The target was ectodysplasin A from Callorhinchus milii.

Target sequence: MAVVHLQGHDSVIQVKQGGVLADWVRSSLNHKVFRLHSRSGELEVLMDGTYFIYSQVEVYYINFTDFASHEVLIDRTPFLQCTRSVENRKSKFNTCYTAGVCPLKARQKITVKMTYEDTVVNMSRHTTFFGAVRLNESL

Starting minibinder sequence: DEPMTPEEIAFLIEISEASLAELQKQLAELKASGGKMSPEKKAAMIDQKEEAIKVEKKILPKLRKMQQ

The two are predicted to dock like this:
Amino acid sequence: MAVVHLQGHDSVIQVKQGGVLADWVRSSLNHKVFRLHSRSGELEVLMDGTYFIYSQVEVYYINFTDFASHEVLIDRTPFLQCTRSVENRKSKFNTCYTAGVCPLKARQKITVKMTYEDTVVNMSRHTTFFGAVRLNESL
Amino acid sequence: DEPMTPEEIAFLIEISEASLAELQKQLAELKASGGKMSPEKKAAMIDQKEEAIKVEKKILPKLRKMQQ
């Protein structure tokens, strides 16, 4: 079972132009199946297959949005979207987890993009992560 | 075809357990919502979350088996 798990690098960032999260830290990466383009935040698949793709992002709402919202893109095409209301009693933050199954071809790239400009993201390795599992069983 | 280390497997199990619980919580919230979402979009989101839960439930025991 080929796995990749990418974590945040324990910083708080304000996402600007484009909104793509980058500088992921490898926790686990199967080099035969995955390639991480760290500076662009692109996770490339090297083999055709069916993939379980998952992501979670922790959002702080310093800049007046009421939603934690991000998308998972396949080659710039939206595949998954995750949106949650911010808890409103103490600090303006929430996490949003999404996952899905997608057939991919070799050289396709997976990215995590914040829906809103000026989103403040907690790139905590515990709460902000992104990964995939190649489903080679039952195919 | 490098095997995962015991530390990598243990961490993925921790993540998988938390993620499954979160997906189940989000599914329940989505089913209970009467919000502004069209019935077709709500049904599609429910189907997507149910499929993710099914896959997560298949992945988790495989990770636990690898830990042994």

All structures and binding effects described here were inferred by computation, and none was measured.

## Mutant 1

With L23R, V55Q and K62M, predicted affinity fell below that of the starting design, which was kept. Binder L23 had rested against target Y97, V55 against target F52, V101 and L135, and K62 against target M1. The mutant could not be placed reliably on the target. Putting polar side chains at two hydrophobic contacts may have been responsible.

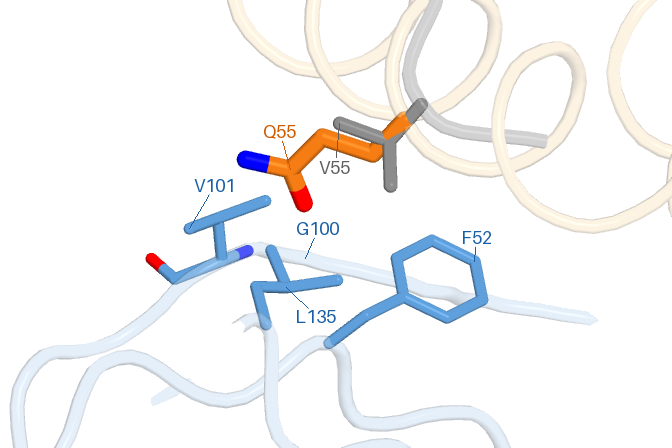
V55Q overlaid on the earlier pose near target F52, V101 and L135, with the old side chain gray, the new one orange and target residues blue. Only one of the repeated predictions is pictured each time, with dashes for its possible hydrogen bonds; the text counts only contacts that most of the models share.

## Mutant 2

The combination of E8A, I15M and Q48T underperformed the starting design in silico. Binder E8 had only grazed target S27 and S28, whereas I15 had met target H5 and F129, and Q48 target L80. A shorter threonine might not reach L80, but no dependable model of the complex emerged to show this.

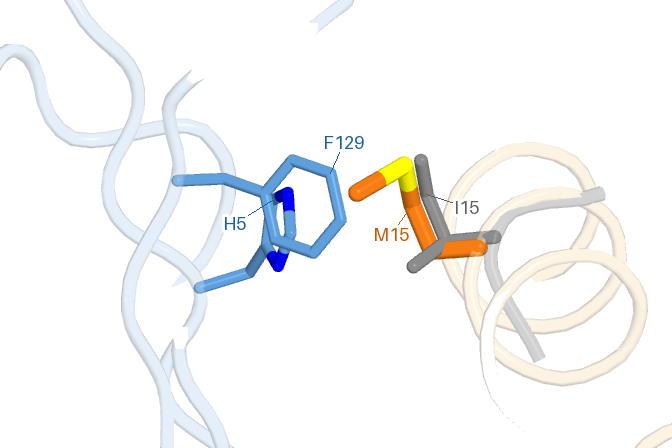
I15M overlaid on the earlier pose, beside target H5 and F129.

## Mutant 3

When L12Y, M45L and I59F were introduced, predicted affinity rose sharply. Binder L12 had touched only target H5. The tyrosine lay against target V3, Y54 and V133 and formed hydrogen bonds to Y54 and the V4 backbone. Binder L45 reached target Q81 and T83, where methionine had found no lasting partner, and F59 added target L135 and L139 to the isoleucine's contacts with F52 and V133.

The binder also shifted, bringing its M4 to target M1 and its E8 to target V3 and S28, while giving up contacts made by its I15, Q26 and A52. The larger aromatic side chains plausibly filled the hydrophobic surface more fully, although no single change could be credited. All three were carried forward in the best design so far.

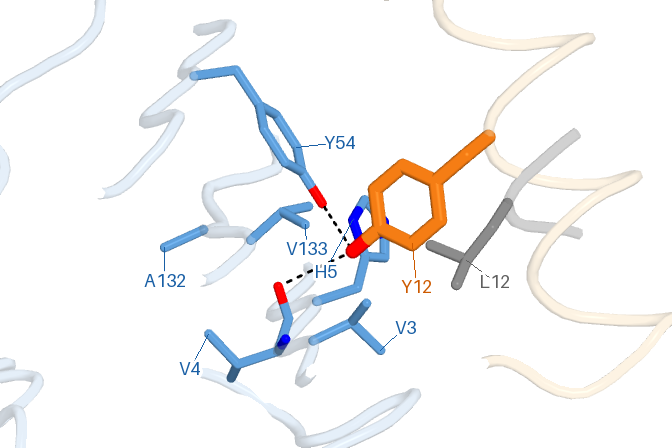
L12Y among target V3, V4, H5, Y54 and V133.

## Mutant 4

L45V, E56I and F59Y reduced predicted binding and were not retained. The shorter binder V45 lost hold of target Q81 and T83. I56 still touched target F52 but gave up the glutamate's packing and hydrogen bond with target Y97. Binder Y59 kept target L135 but exchanged F52, V133 and L139 for M1, perhaps because its hydroxyl was poorly suited to that hydrophobic patch. The pose shifted, and the salt bridge from binder E29 to target R84 also disappeared.

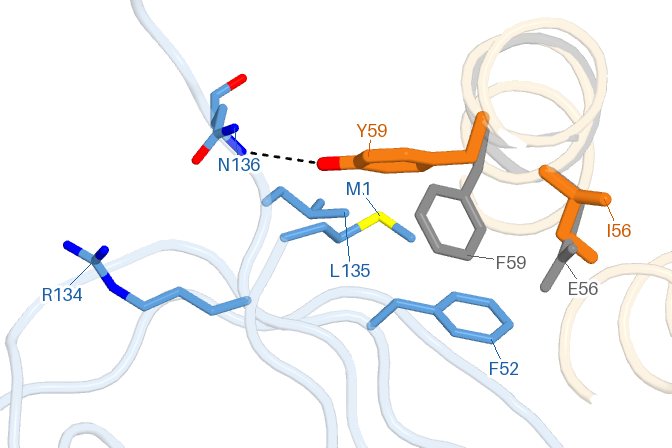
F59Y and E56I near target M1, F52 and L135, with the old binder overlaid on the new pose.

## Mutant 5

After D1S, Y12V and E29R, predicted affinity fell steeply, and the binding mode became uncertain. Binder D1 and E29 had formed salt bridges with target R134 and R84, respectively, which neither replacement could maintain. Valine also lacked the reach and hydroxyl of binder Y12, so several losses may have accumulated.

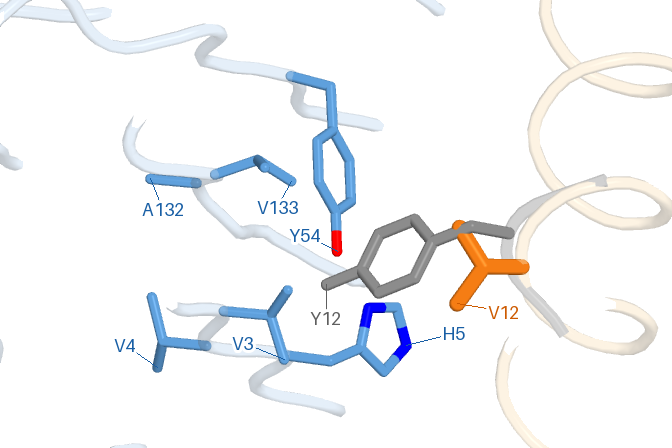
Y12V overlaid on the earlier pose, with target V3, V4, Y54 and V133.

## Mutant 6

A mutant carrying Y12V, L23V and K25D greatly underperformed the best design so far in silico. Aspartate might have relieved the repulsion between binder K25 and target R84, but the valines shortened the side chains facing target Y54 and Y97. Lost contact probably outweighed any electrostatic benefit, though no reliable complex was obtained.

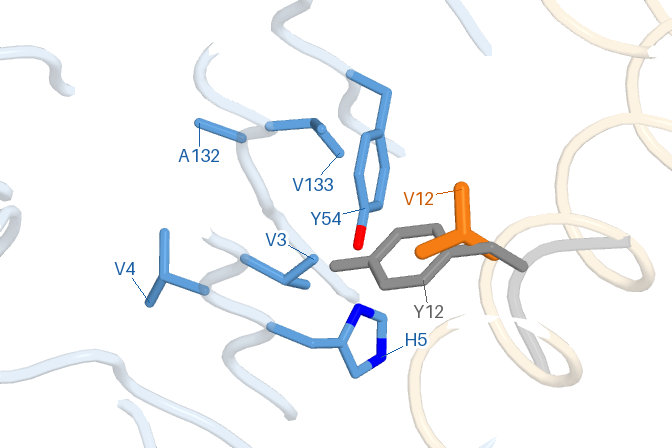
Y12V beside target V3, V4, Y54 and V133.

## Mutant 7

E22R, M37W and K62R strongly reduced predicted binding and left the pose unresolved. Binder E22 had paired with target R84, so arginine there would bring like charges together. This seemed a likelier cause than K62R, which preserved the charge facing target E137. Tryptophan may also have been too bulky where binder M37 had met target F67.

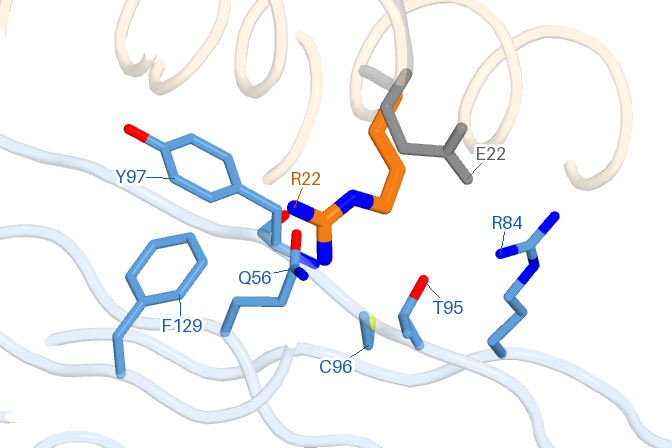
E22R overlaid on the earlier pose, near target R84, T95 and Y97.

## Mutant 8

With E8W, K25E and K49Y, predicted binding was essentially unchanged. Binder W8 lay against target H5, S27 and S28, replacing a contact with V3 and a hydrogen bond to S28. E25 turned the like-charge pairing with target R84 into a salt bridge. Binder Y49 touched target C82 and bonded to the backbone of T83, whereas lysine had bonded to that of Y97. Gains and losses may have cancelled, and the changes were not kept.

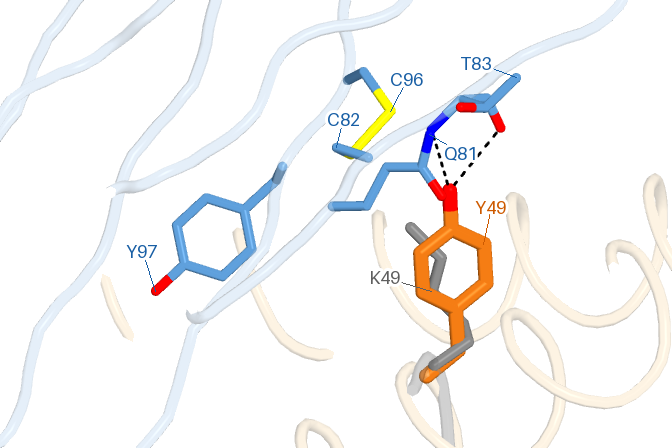
K49Y with target C82, T83 and Y97.

## Mutant 9

S19D, E29T and M37L brought a large fall in predicted affinity, with no trustworthy placement of the binder. Its small S19 had sat against target Y97, where a carboxylate could be costly to bury. Threonine removed the charge with which binder E29 had engaged target R84, and leucine may have altered the fit to target F67.

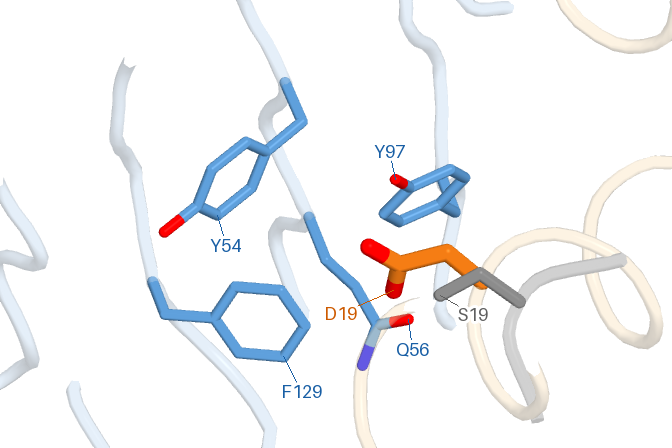
S19D overlaid on the earlier pose, near target Y54, Q56, Y97 and F129.

## Mutant 10

Following Y12K, E29L and K58G, predicted binding was much reduced. No clear pose was found, but lysine would put a charge where binder Y12 had covered a largely hydrophobic surface, and L29 could not form a salt bridge with target R84. Glycine removed the side chain that had touched target L139 and may have loosened the binder's second helix.

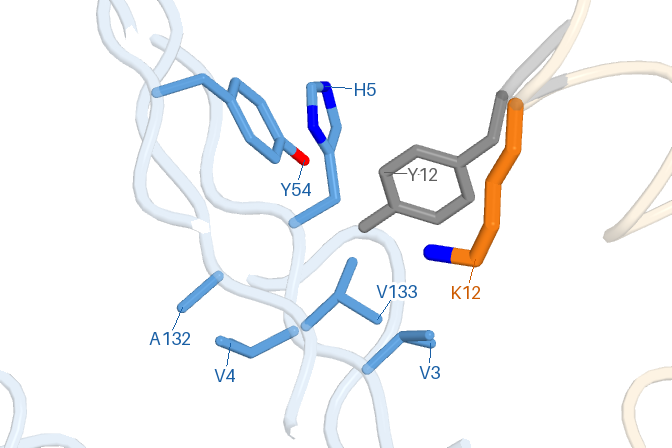
Y12K overlaid on the earlier pose, among target V3, Y54 and V133.

## Mutant 11

Together, Y12F, Q26L and K36P lowered predicted affinity markedly and left the complex poorly defined. Phenylalanine kept the ring of binder Y12 but lacked its hydroxyl, suggesting that the hydrogen bonds to target V4 and Y54 mattered. However, binder Q26 had contacted target R84, and K36 had paired with target D66, so the hydroxyl's role was not isolated.

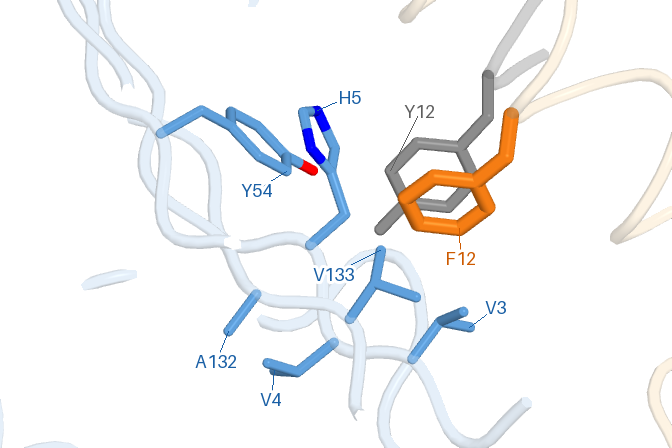
Y12F beside target V3, V4, Y54 and V133.

## Mutant 12

The I15S, Q48L and K62E mutant underperformed by a wide margin in silico and had no settled orientation. Binder I15 had only brushed target H5 and F129, while Q48 had leaned on target L80. The simplest inference concerned K62E, which placed a negative charge where lysine had formed a salt bridge with target E137.

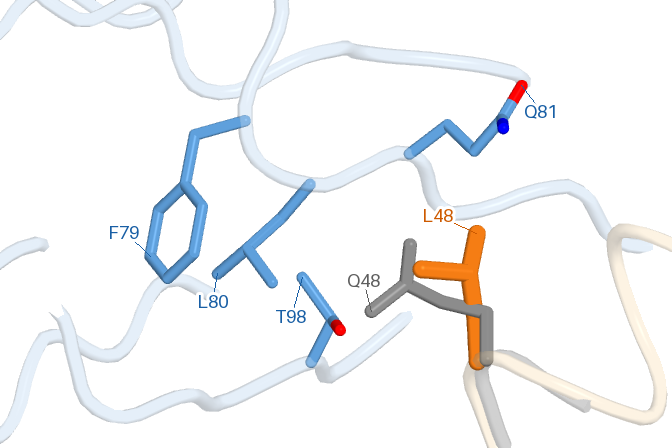
Q48L overlaid on the earlier pose, with target F79, L80 and Q81.

## Mutant 13

With E8M, E22R and E56Y, predicted affinity dropped sharply, and the new contacts could not be assigned. Each change removed a binder glutamate with a polar partner: E8 had hydrogen-bonded to target S28, E22 had paired with target R84, and E56 had bonded to target Y97. Repulsion at R84 and crowding by the new tyrosine were both plausible causes.

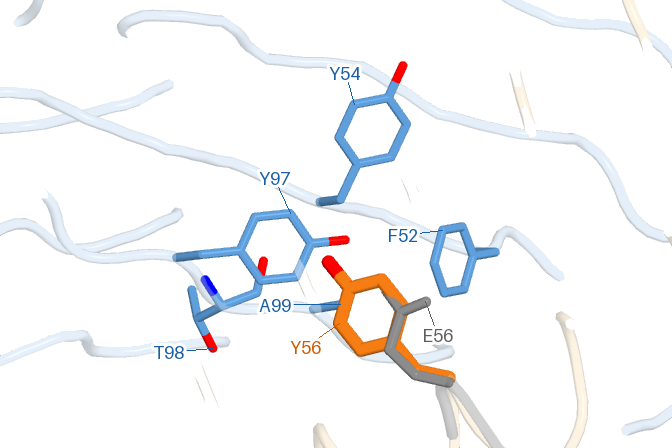
E56Y overlaid on the earlier pose, near target F52, Y54 and Y97.

## Mutant 14

Q26M, A52S and F59L improved predicted binding. Binder M26 kept the glutamine's contact with target R84 and extended to C96 and Y97, as suits a flexible, nonpolar side chain. Binder A52 had scarcely reached target T98 and A99, whereas serine formed a hydrogen bond to the A99 backbone. L59 retained target F52 and L139 but lost V133 and L135. The added contacts may have outweighed that loss, and this mutant became the best design so far.

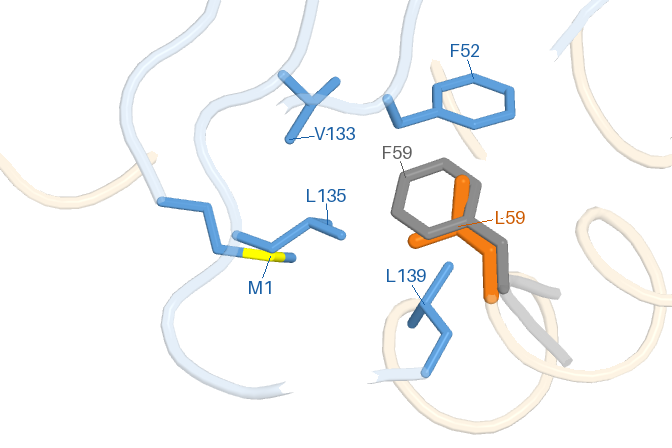
F59L with target F52, V133, L135 and L139.

## Mutant 15

On this new background, Y12F, K25R and M26K greatly reduced predicted binding. The model offered no reliable arrangement of the partners. The binder again lacked the tyrosine hydroxyl facing target V4 and Y54, while K26 added a positive charge beside target R84 and R25 preserved another. Either the lost hydroxyl or the added charge could explain the result.

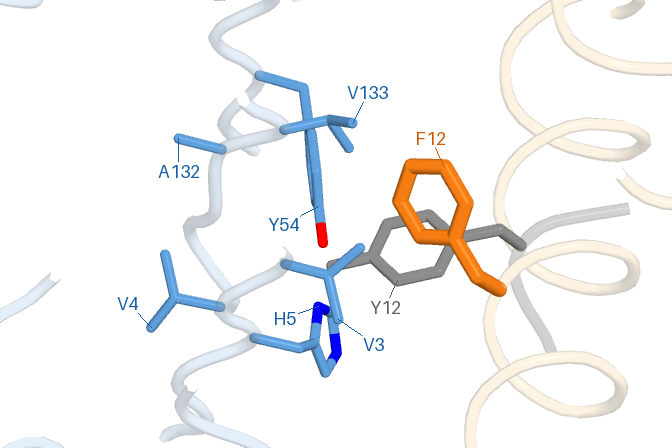
Y12F among target V3, V4, Y54 and V133.

## Mutant 16

K36R, Q48R and L59F left predicted affinity about level and were not adopted. Binder R36 lost the salt bridge to target D66, and R48 traded contacts with target L80 and Q81 for a hydrogen bond to the A99 backbone. F59 regained target V133 and L135 without a net benefit to the mutant, suggesting that either leucine or phenylalanine could serve there.

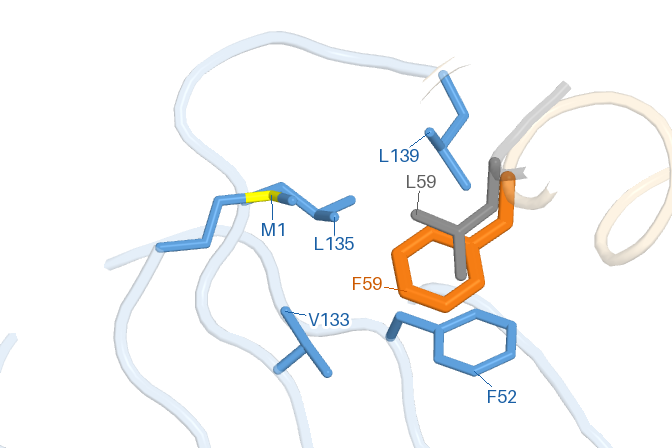
L59F beside target F52, V133, L135 and L139.

## Mutant 17

E8I, F11W and L23D produced a steep decline in predicted affinity and an indeterminate pose. Isoleucine could not reproduce the hydrogen bond from binder E8 to target S28, and tryptophan added bulk where F11 had met target H5. Aspartate replaced the hydrophobic contact of binder L23 with target Y97, a plausible liability given that mutants with arginine or valine there had also fared worse.

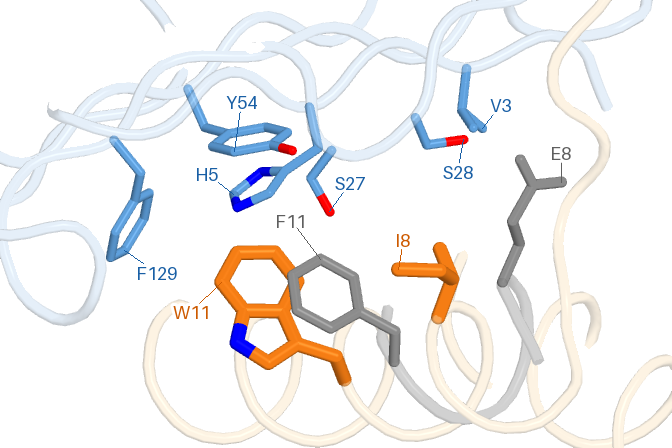
F11W and E8I near target V3, H5, S27 and S28.

## Mutant 18

After E8Q, M26Q and K36S, predicted binding was about the same, and the best design so far was retained. Binder Q8 preserved the interactions with target V3 and S28, implying that they needed no charge. Q26 touched target R84 but no longer C96 or Y97, and S36 lost the salt bridge to target D66. Binder E2 gained a hydrogen bond to target N30, but the contacts did not clearly explain why the losses cost so little.

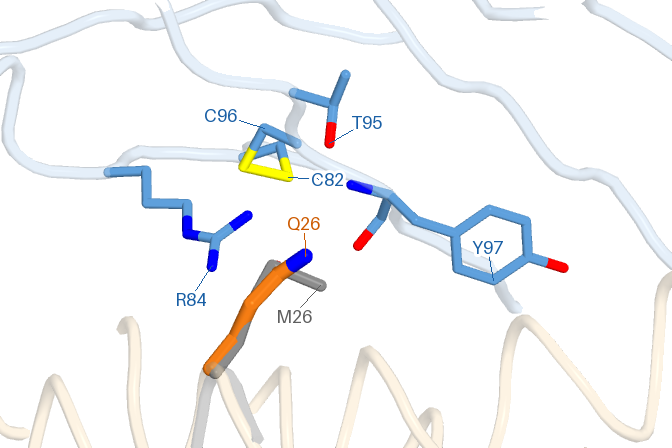
M26Q with target R84, C96 and Y97.

## The final design and the target's preferences

The best design overall was mutant 14, which carried L12Y, Q26M, M45L, A52S and I59L relative to the starting design and far outperformed it in silico.

Final sequence: DEPMTPEEIAFYIEISEASLAELQKMLAELKASGGKMSPEKKAALIDQKEESIKVEKKLLPKLRKMQQ

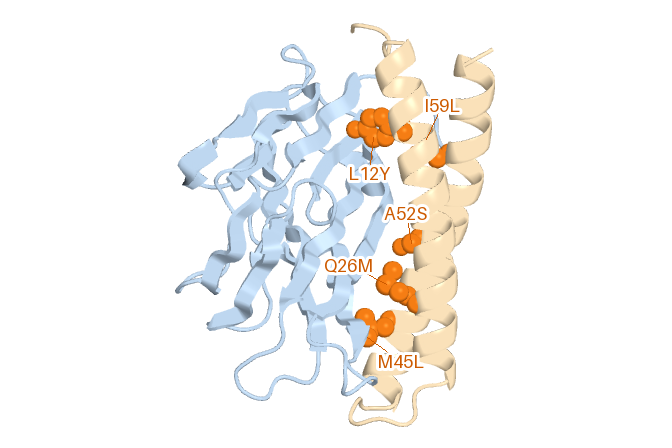
The final complex, with the target pale blue, the binder pale orange and side chains that differ from the start shown as orange spheres.

On the binder's first helix, the predictions favored tyrosine at position 12, covering target V3, Y54 and V133 and hydrogen-bonding to V4 and Y54. Every mutant that replaced it fared far worse, even with phenylalanine, although each carried other changes. They also favored a small, neutral residue at binder position 19 and leucine at 23 against target Y97, with glutamates at 22 and 29 to meet target R84.

On the second helix, the preferred designs had valine at 55 and leucine or phenylalanine at 59 around target F52, leucine at 45 to reach target T83, and glutamate at 56 to bond with target Y97. Serine at 52 offered a hydrogen bond to the target backbone, though its benefit was never isolated. Binder positions 8, 25, 26, 36, 48 and 49 tolerated some substitutions.

Because the changes came in groups, the warnings were also inferences. The predictions favored avoiding added positive charge near target R84, negative charge facing target E137, and charged or more polar replacements at the binder's hydrophobic positions 23, 55 and 59.